# Antibody edits against leucyl/phenylalanyl-tRNA--protein transferase

The target was leucyl/phenylalanyl-tRNA--protein transferase (aat) from Deinococcus radiodurans.

Target sequence (residues unprefixed): MLAHMPAARTFLQHPDPLTREIAEGYAGGSFLMDNGDGLRWYGVPGRALVPLTEDAGLHVARRMRRELKHFRPSVDLAFDEVIAGCRGHLPGSPERDGEWISDELVEIYQHLHTTGLAHSFEVWQGDELAGGVLGLALGGAFIAESKFHRLTNGSKAALIHLAEHLDRQGFALLDAQIQNPHLATLGVYEVTDKEYRRLLRRALALDVEL

Starting Fv (heavy H: and light L:, each numbered sequentially): VH: QVQLQESGPGLVKPSQTLSLTCSFSGFSLSTEGVGVGWIRQPSGKGLEWLAYIWSDDDKSYNPSLKSRLTISKDTSKNQVSLKITSVTAADTAVYFCARDLEYENRGWPDFDYWGQGTLVTVSS VL: DIQMTQSTSSLSASVGDRVTITCRASQGISNLLSWYQQKPGKAVKLLIYFASKLQSGVPSRFSGSGSGTDYTLTISSLQQEDFATYFCQQYYKWPYTFGQGTKLEIK

Computed backbone of the complex, before any changes:
């Protein structure tokens, strides 16, 4: 037993039972979804990871790099709006079929936000919320649960700004869970479940804040 | 209502270039995270993906066919085009286009809406 | 690549029958599996995604189940319009791959 994870230990030993249960599941390499028959824990043999920097493999096209300056990032300023956007319930967001964020999971994320485990990362154009990422911060690992855009490039800008913010804060891991061909164009790559758990354990030992 | 429809030449001679067009409505390739893919089915055989193109003009090609494939889009016309060069009898198939929305929503299927398919026969 | 196997290429049934179609993956795919319905000359229709979630507008007689490597599509009471070819697809690991299809024919 290691007493070396102040931020992750905060949640793994949190007095709130729900926060502990959720933190333990994610620390073990699982993630939650509601696939139509209730909340369940899932894992994937090939876990999708986002490189934090261009040197590590994050692909940021020159045009996108110029557009990033039009998106102002923030943390935890619009948590409920980011959840609504990720569910397709925010006015101006694209419709979303097959959302897995049930009403029950919304309540869980809202609760985890009050205990400091769940966070939102926002990008703005002026006063408009352009996009965002809903996720969990557990030690030096950020688990990106869902993202959305309201304005063109808002989702991509949110992910890229998040990666750069995590790098500046000393995070080791940005986890997207499930690969797809479009994420792959940004440099998102897969590792085996065994390798993921090894990387996660090391990330959990870091004492960093979002 | 999302709809896609393929059009193609029906008959192509060996060594020629096969050109296909996907016309769609109910969505736009100006929307972030939206893409269109091409899939084919040779007679009596399984489905084979060919290429994807997304709203940001990123592309993915099936490696076994990459040297022969070109995918492009015309966002203002709601069209995606696929060209296959140097066709042979092995390229005889029904060709489908389909919408891909996997960018933002984990767990969403590869393709949610498909066209009816268009038969292309390569005849010597 | 992950191989998707539908061991039955053709299945005969009558209207009103309960029909089960199977799909096996060469490794675990964590329920990232969809079922499609294909009829000649018609748009391919997404029926089920995430192994068991019913797509909007699909009749409730269709259901999906399974886990790990073994998945099933069930039609609880077969209708005339259900005679078609059914494909599974895994979208767990790139490149995504399809089963060979199961043709459901009238008996």
């Amino acid at each position: 037993m290691l007493a070396h994870m102040p931020a992750a230990r905060t949640f793994l030993q949190h007095p709130d039972p729900l926060t502990r249960e959720i933190a333990e599941g994610y620390a073990g390499g699982s993630f939650l979804m509601d696939n139509g028959d209730g909340l369940r824990w899932y894992g994937v043999p090939g876990r999708a990871l986002v490189p934090l920097t261009e040197d590590a493999g994050l692909h940021v096209a020159r045009r996108m790099r110029r557009e990033l300056k039009h998106f102002r990032p923030s943390v935890d300023l619009a948590f409920d709006e980011v959840i609504a956007g990720c569910r397709g319930h925010l006015p101006g967001s694209p419709e979303r079929d097959g959302e897995w964020i049930s009403d029950e999971l919304v309540e869980i994320y809202q609760h985890l936000h009050t205990t400091g485990l769940a966070h939102s990362f926002e990008v703005w154009q002026g006063d408009e919320l352009a996009g965002g990422v809903l996720g969990l911060a557990l030690g030096g690992a950020f688990i990106a649960e869902s993202k959305f855009h309201r304005l063109t490039n808002g989702s991509k800008a949110a992910l890229i700004h998040l990666a750069e913010h995590l790098d500046r804060q000393g995070f080791a891991l940005l986890d997207a869970q499930i690969q797809n061909p479009h994420l792959a164009t940004l440099g998102v790559y897969e590792v085996t479940d065994k390798e993921y758990r090894r990387l996660l354990r090391r990330a959990l030992a870091l004492d960093v804040e979002l | 209502q999302v709809q896609l429809q393929e059009s193609g030449p029906g008959l192509v001679k060996p060594s020629q270039t096969l050109s296909l067009t996907c016309s769609f409505s109910g969505f736009s390739l100006s929307t972030e995270g939206v893409g269109v893919g091409w899939i084919r089915q040779p007679s009596g055989k399984g489905l084979e993906w060919l290429a994807y193109i997304w709203s940001d003009d990123d592309k993915s090609y099936n490696p076994s066919l990459k040297s022969r494939l070109t995918i492009s889009k015309d966002t203002s016309k709601n069209q995606v085009s696929l060209k296959i060069t140097s066709v042979t009898a092995a390229d005889t198939a029904v060709y489908f286009c389909a919408r891909d929305l996997e960018y933002e929503n984990r767990g969403w299927p590869d393709f949610d809406y498909w066209g009816q398919g268009t038969l292309v026969t390569v005849s010597s | 690549d992950i191989q998707m196997t539908q061991s039955t290429s053709s299945l005969s049934a009558s209207v009103g029958d309960r029909v089960t179609i199977t799909c096996r993956a060469s490794q675990g795919i964590s329920n990232l599996l969809s079922w499609y319905q294909q009829k000649p000359g018609k748009a391919v229709k997404l029926l089920i995604y995430f192994a068991s979630k019913l797509q909007s507008g699909v009749p409730s007689r269709f259901s999906g189940s399974g886990s790990g490597t073994d998945y099933t599509l069930t039609i609880s009471s077969l209708q005339q319009e259900d005679f078609a070819t059914y494909f599974c697809q895994q979208y767990y690991k790139w490149p995504y791959t399809f089963g060979q299809g199961t043709k459901l024919e009238i008996k």

All structures and outcomes here were computed, so they are plausible predictions that no measurement has checked.

## L:Y96T

The first candidate put threonine in place of L:Y96 in CDR-L3, which hydrogen-bonded to the Q179 backbone and rested against P181. Were the binder to take on L:Y96T, the predicted result would be a loss of binding. No reliable pose emerged, but threonine was probably too short to reach either partner. Tyrosine stayed.

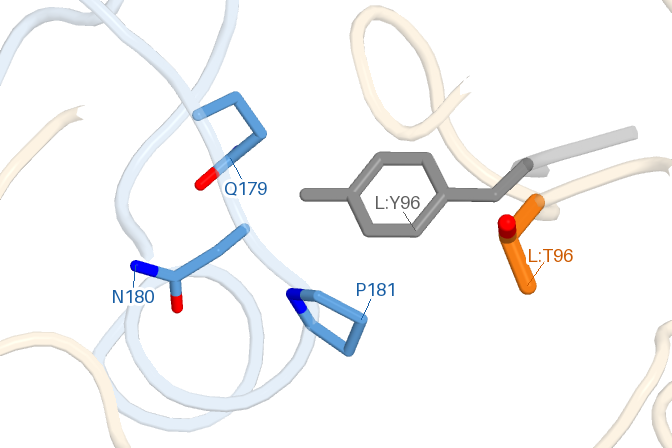
L:Y96T near Q179, N180 and P181, with the old side chain gray, the new one orange and target residues blue. Here and below, any dashes link polar atoms that lie close in one sampled model; the description keeps to bonds found in a majority of the models.

## H:D58E and L:F50R

H:D58 in CDR-H2 hydrogen-bonded to T185, while L:F50 in CDR-L2 lay against M33, N35 and Y42. With H:D58E and L:F50R together, predicted binding came out far stronger than for the start, and both were kept.

H:E58 still touched T185 and now made a hydrogen bond to H59 and a salt bridge with K156. L:R50 contacted N35 and bonded to the E99 backbone. Glutamate's extra reach plausibly helped, but neither edit was tested alone, so the credit could not be divided.

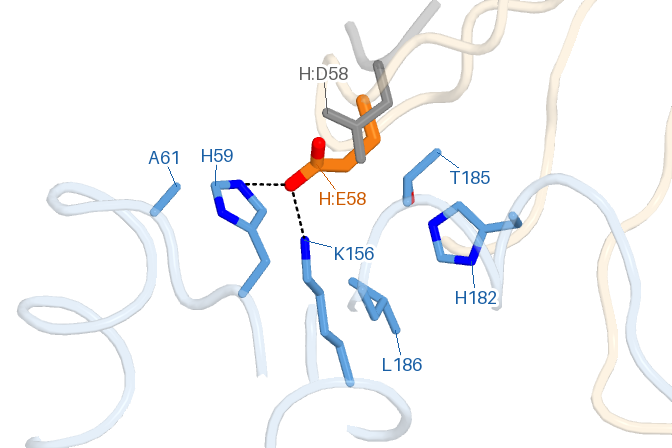
H:D58E with H59, K156, H182 and T185.

## H:R106E

This edit reversed the charge of H:R106 in CDR-H3, which formed a salt bridge with E145, bonded to Q177 and the target's L32 backbone, and nestled among F31, M33, W100 and I178. H:R106E left the modelled hold far looser than that of the best design so far.

The model could not place this candidate with confidence. Glutamate would likely repel E145 and could not donate arginine's hydrogen bonds. Arginine was retained.

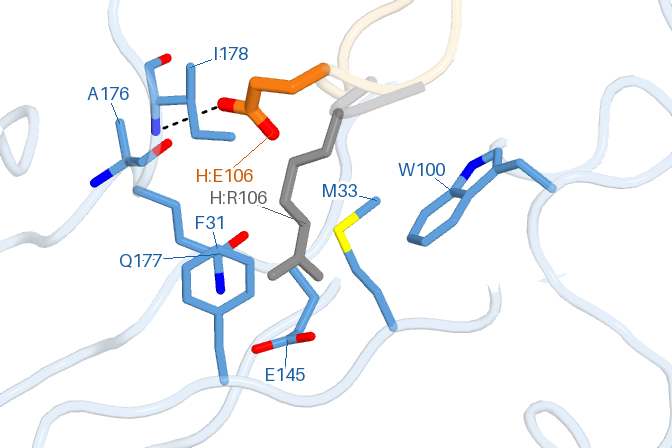
H:R106E among F31, M33, W100, E145 and Q177.

## H:E104D

H:E104 in CDR-H3, by now touching only K147, was shortened by one carbon. Probably, H:E104D left the binder gripping more tightly, and on that prediction it was carried forward. Aspartate hydrogen-bonded to W100. Since the charge was unchanged, the gain likely came from better placement of the carboxylate.

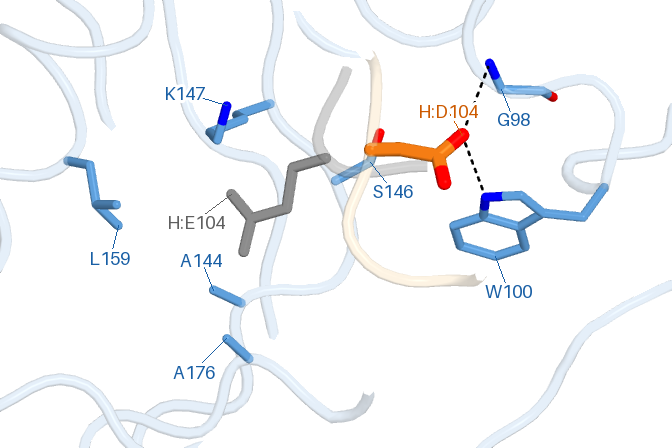
H:E104D beside W100, S146 and K147.

## H:E102A

Alanine replaced H:E102 in CDR-H3, which paired with K147 and hydrogen-bonded to N180 and H182. Were the binder to adopt H:E102A, the expected result would be essentially no change in binding, so glutamate stayed.

Alanine touched only H182, but H:Y103 and H:D104 picked up hydrogen bonds to K147, and H:D104 another to N180. The loop may thus have made up for the loss.

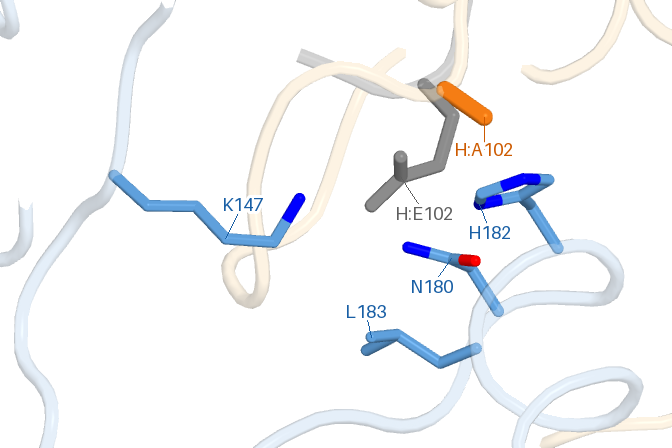
H:E102A with K147, N180 and H182.

## H:E58W

Next, tryptophan replaced the CDR-H2 glutamate that engaged H59, K156 and T185. With H:E58W, computed binding came out far weaker than for the best design so far, and the edit was dropped. There was no trustworthy pose to inspect, but a bulky neutral ring would forfeit the K156 salt bridge and might crowd this polar spot.

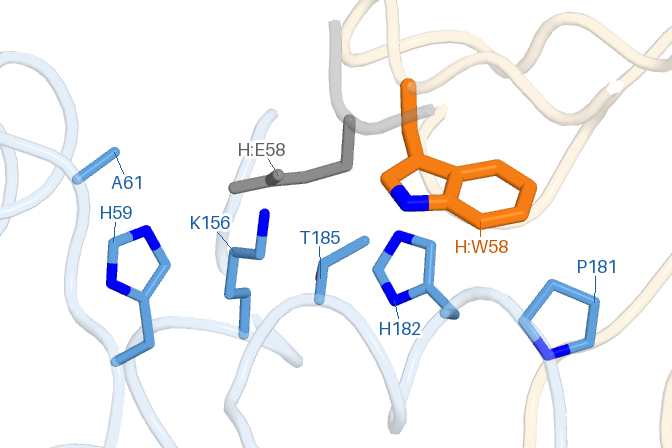
H:E58W near H59, K156 and T185.

## H:N105K

Lysine replaced H:N105 in CDR-H3, which hydrogen-bonded to Q177 and the backbones of A144 and A176. H:N105K left the predicted hold looser and was not kept.

Lysine lay instead against R96 and bonded to the D97 backbone, while the links from H:E58 to H59, H:E102 to K147 and H:D104 to W100 disappeared. The original site apparently could not house a long, charged side chain.

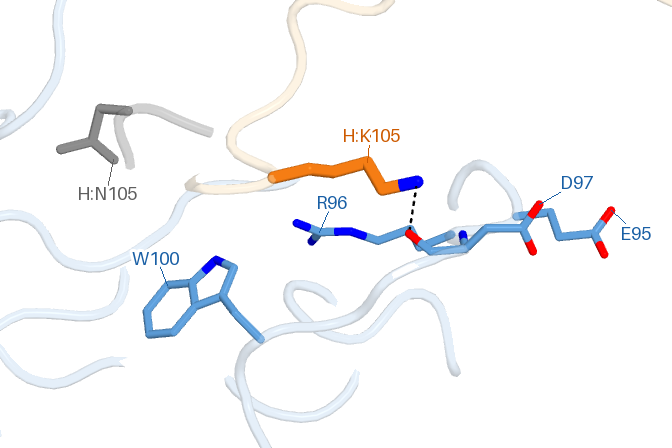
H:N105K near R96 and D97, with the old binder laid onto the new pose.

## H:N105F

The same asparagine, bonded to A144, A176 and Q177, was changed to phenylalanine. By the model's estimate, H:N105F probably left the binder holding more tightly, and it joined the best design so far.

The ring settled among A144, E145, S146, K147, L159, A176 and L183, and its backbone bonded to that of I178. Filling this partly hydrophobic pocket seemed to outweigh losing asparagine's hydrogen bonds and the H:E102 salt bridge.

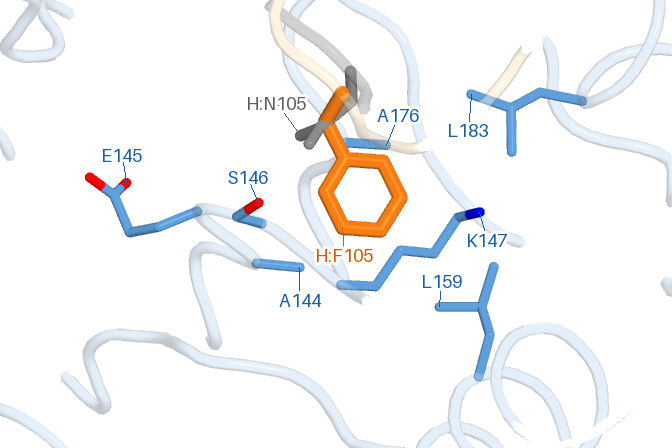
H:N105F among A144, K147, L159, A176 and L183.

## L:W94I

Isoleucine replaced L:W94 in CDR-L3, which leaned on Q179 and P181. Were the binder to carry L:W94I, predicted binding would be about unchanged. Isoleucine still met P181, suggesting that a smaller hydrophobic group sufficed there. Tryptophan remained.

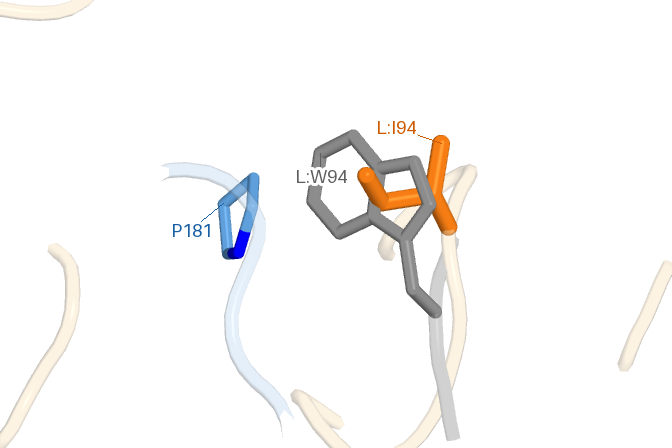
L:W94I beside P181, with the old binder laid onto the new pose.

## L:L32Y

L:L32 in CDR-L1, which only grazed I178, became tyrosine. With L:L32Y, modelled binding came out about equal to the best design so far, and leucine stayed. The ring reached M33 and I178, but hydrogen bonds also shifted elsewhere, and the contacts did not clearly explain why the added packing brought no gain.

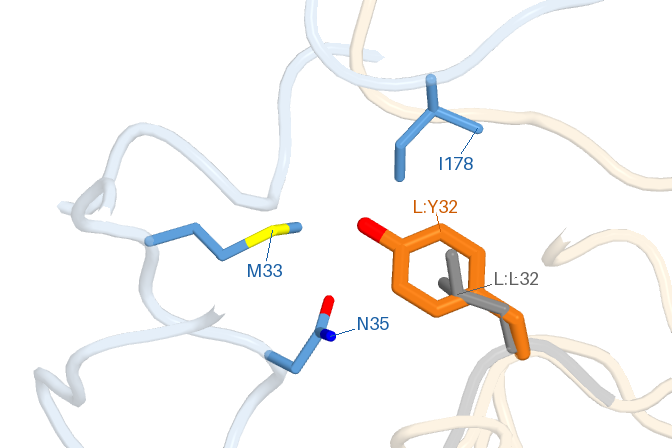
L:L32Y with M33, N35 and I178.

## L:L32R

Arginine was then tried in place of that leucine at the edge of I178. L:L32R left the computed hold much as it was and was set aside. Arginine touched M33 and hydrogen-bonded to N35, but L:R50 lost its own bond to N35, so one interaction may simply have replaced another.

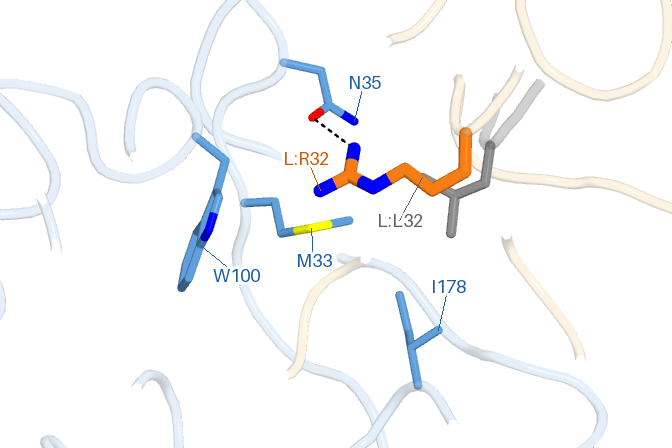
L:L32R with M33, N35, W100 and I178.

## L:L32W

This candidate exchanged L:L32, with its faint I178 contact, for tryptophan. Probably, L:L32W left the binder more tightly attached in the model, and it was kept.

The indole spanned M33, Y42 and I178. Neither tyrosine nor arginine had reached Y42, so the broader ring may have made the difference. H:E102 also regained its K147 salt bridge, though that had happened with tyrosine too, without a net benefit.

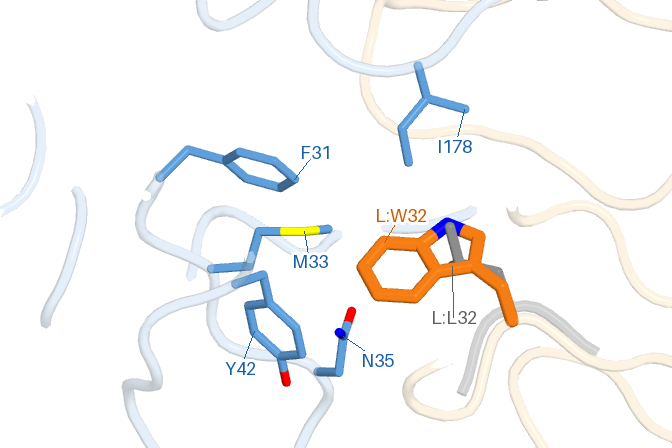
L:L32W among M33, Y42 and I178.

## H:Y103D

Aspartate replaced H:Y103 in CDR-H3, which lay against R96 and bonded to K147 through its own backbone. Were the binder to take on H:Y103D, no real change in binding would be expected, and tyrosine stayed. Aspartate hydrogen-bonded to N180 instead, apparently an even trade.

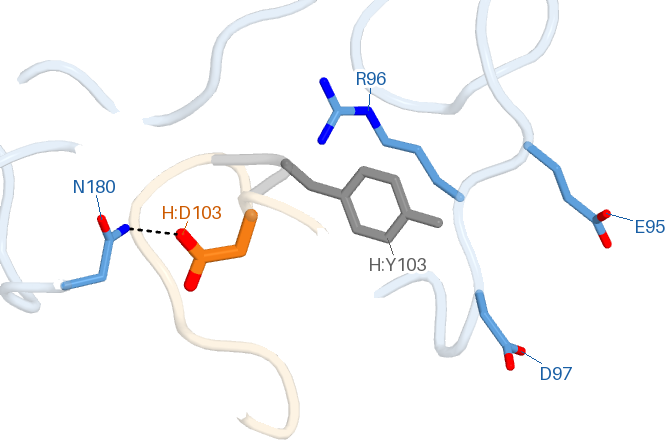
H:Y103D near R96, D97 and N180.

## H:W54Y and H:F105W

H:W54 in CDR-H2 covered P181, H182 and T185, while H:F105 filled the pocket around L159 and A176. With H:W54Y and H:F105W, predicted binding came out weaker than for the best design so far, and neither was kept.

H:Y54 gained a bond to the H182 backbone but lost T185. H:W105 stayed in the pocket, bonding to the A144 and A176 backbones but losing the backbone bond to I178. Reduced coverage at H:54, crowding at H:105 or both could have been responsible.

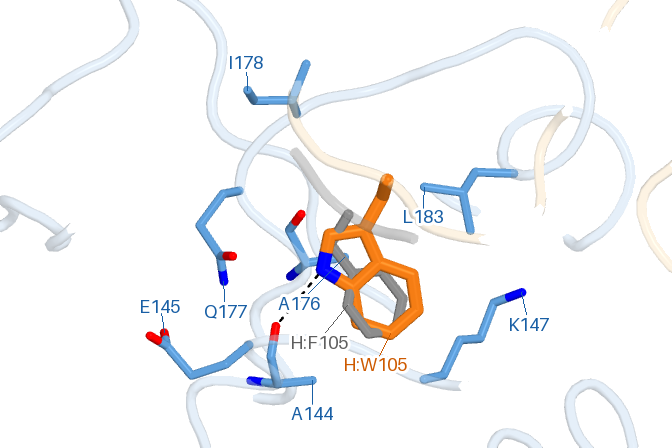
H:F105W among A144, A176, I178 and L183.

## What this target wants from a binder

The overall best design carried H:D58E, H:E104D, H:N105F, L:L32W and L:F50R, and was predicted to bind far better than the start.

Its sequence: VH: QVQLQESGPGLVKPSQTLSLTCSFSGFSLSTEGVGVGWIRQPSGKGLEWLAYIWSDDEKSYNPSLKSRLTISKDTSKNQVSLKITSVTAADTAVYFCARDLEYDFRGWPDFDYWGQGTLVTVSS VL: DIQMTQSTSSLSASVGDRVTITCRASQGISNWLSWYQQKPGKAVKLLIYRASKLQSGVPSRFSGSGSGTDYTLTISSLQQEDFATYFCQQYYKWPYTFGQGTKLEIK

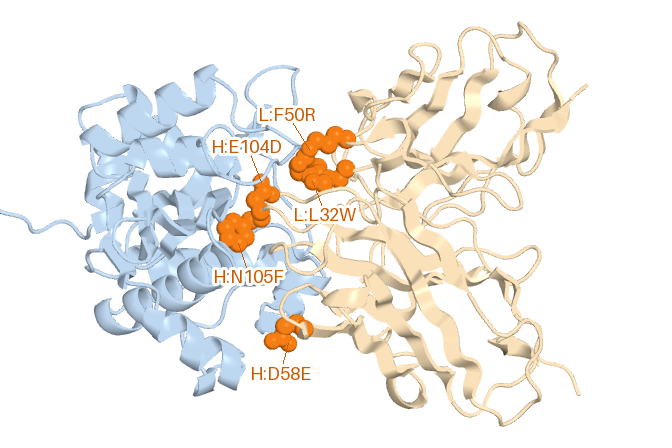
The whole final complex, with the target pale blue, the binder pale orange and side chains that differ from the start as orange spheres.

The predictions favored a CDR-H3 with phenylalanine at H:105 to fill the pocket, arginine at H:106 to pair with E145, and aspartate at H:104 near W100. Around it, they favored tryptophan at L:32 across M33, Y42 and I178, tyrosine at L:96 reaching Q179, and glutamate at H:58 facing K156, adopted together with arginine at L:50. H:E32 and H:D56 also engaged the region around K156 but were never varied.

H:102, H:103 and L:94 tolerated the edits tried. The predictions argued against an acid at H:106, lysine at H:105, a bulky ring at H:58, a short side chain at L:96, and H:W54Y combined with H:F105W.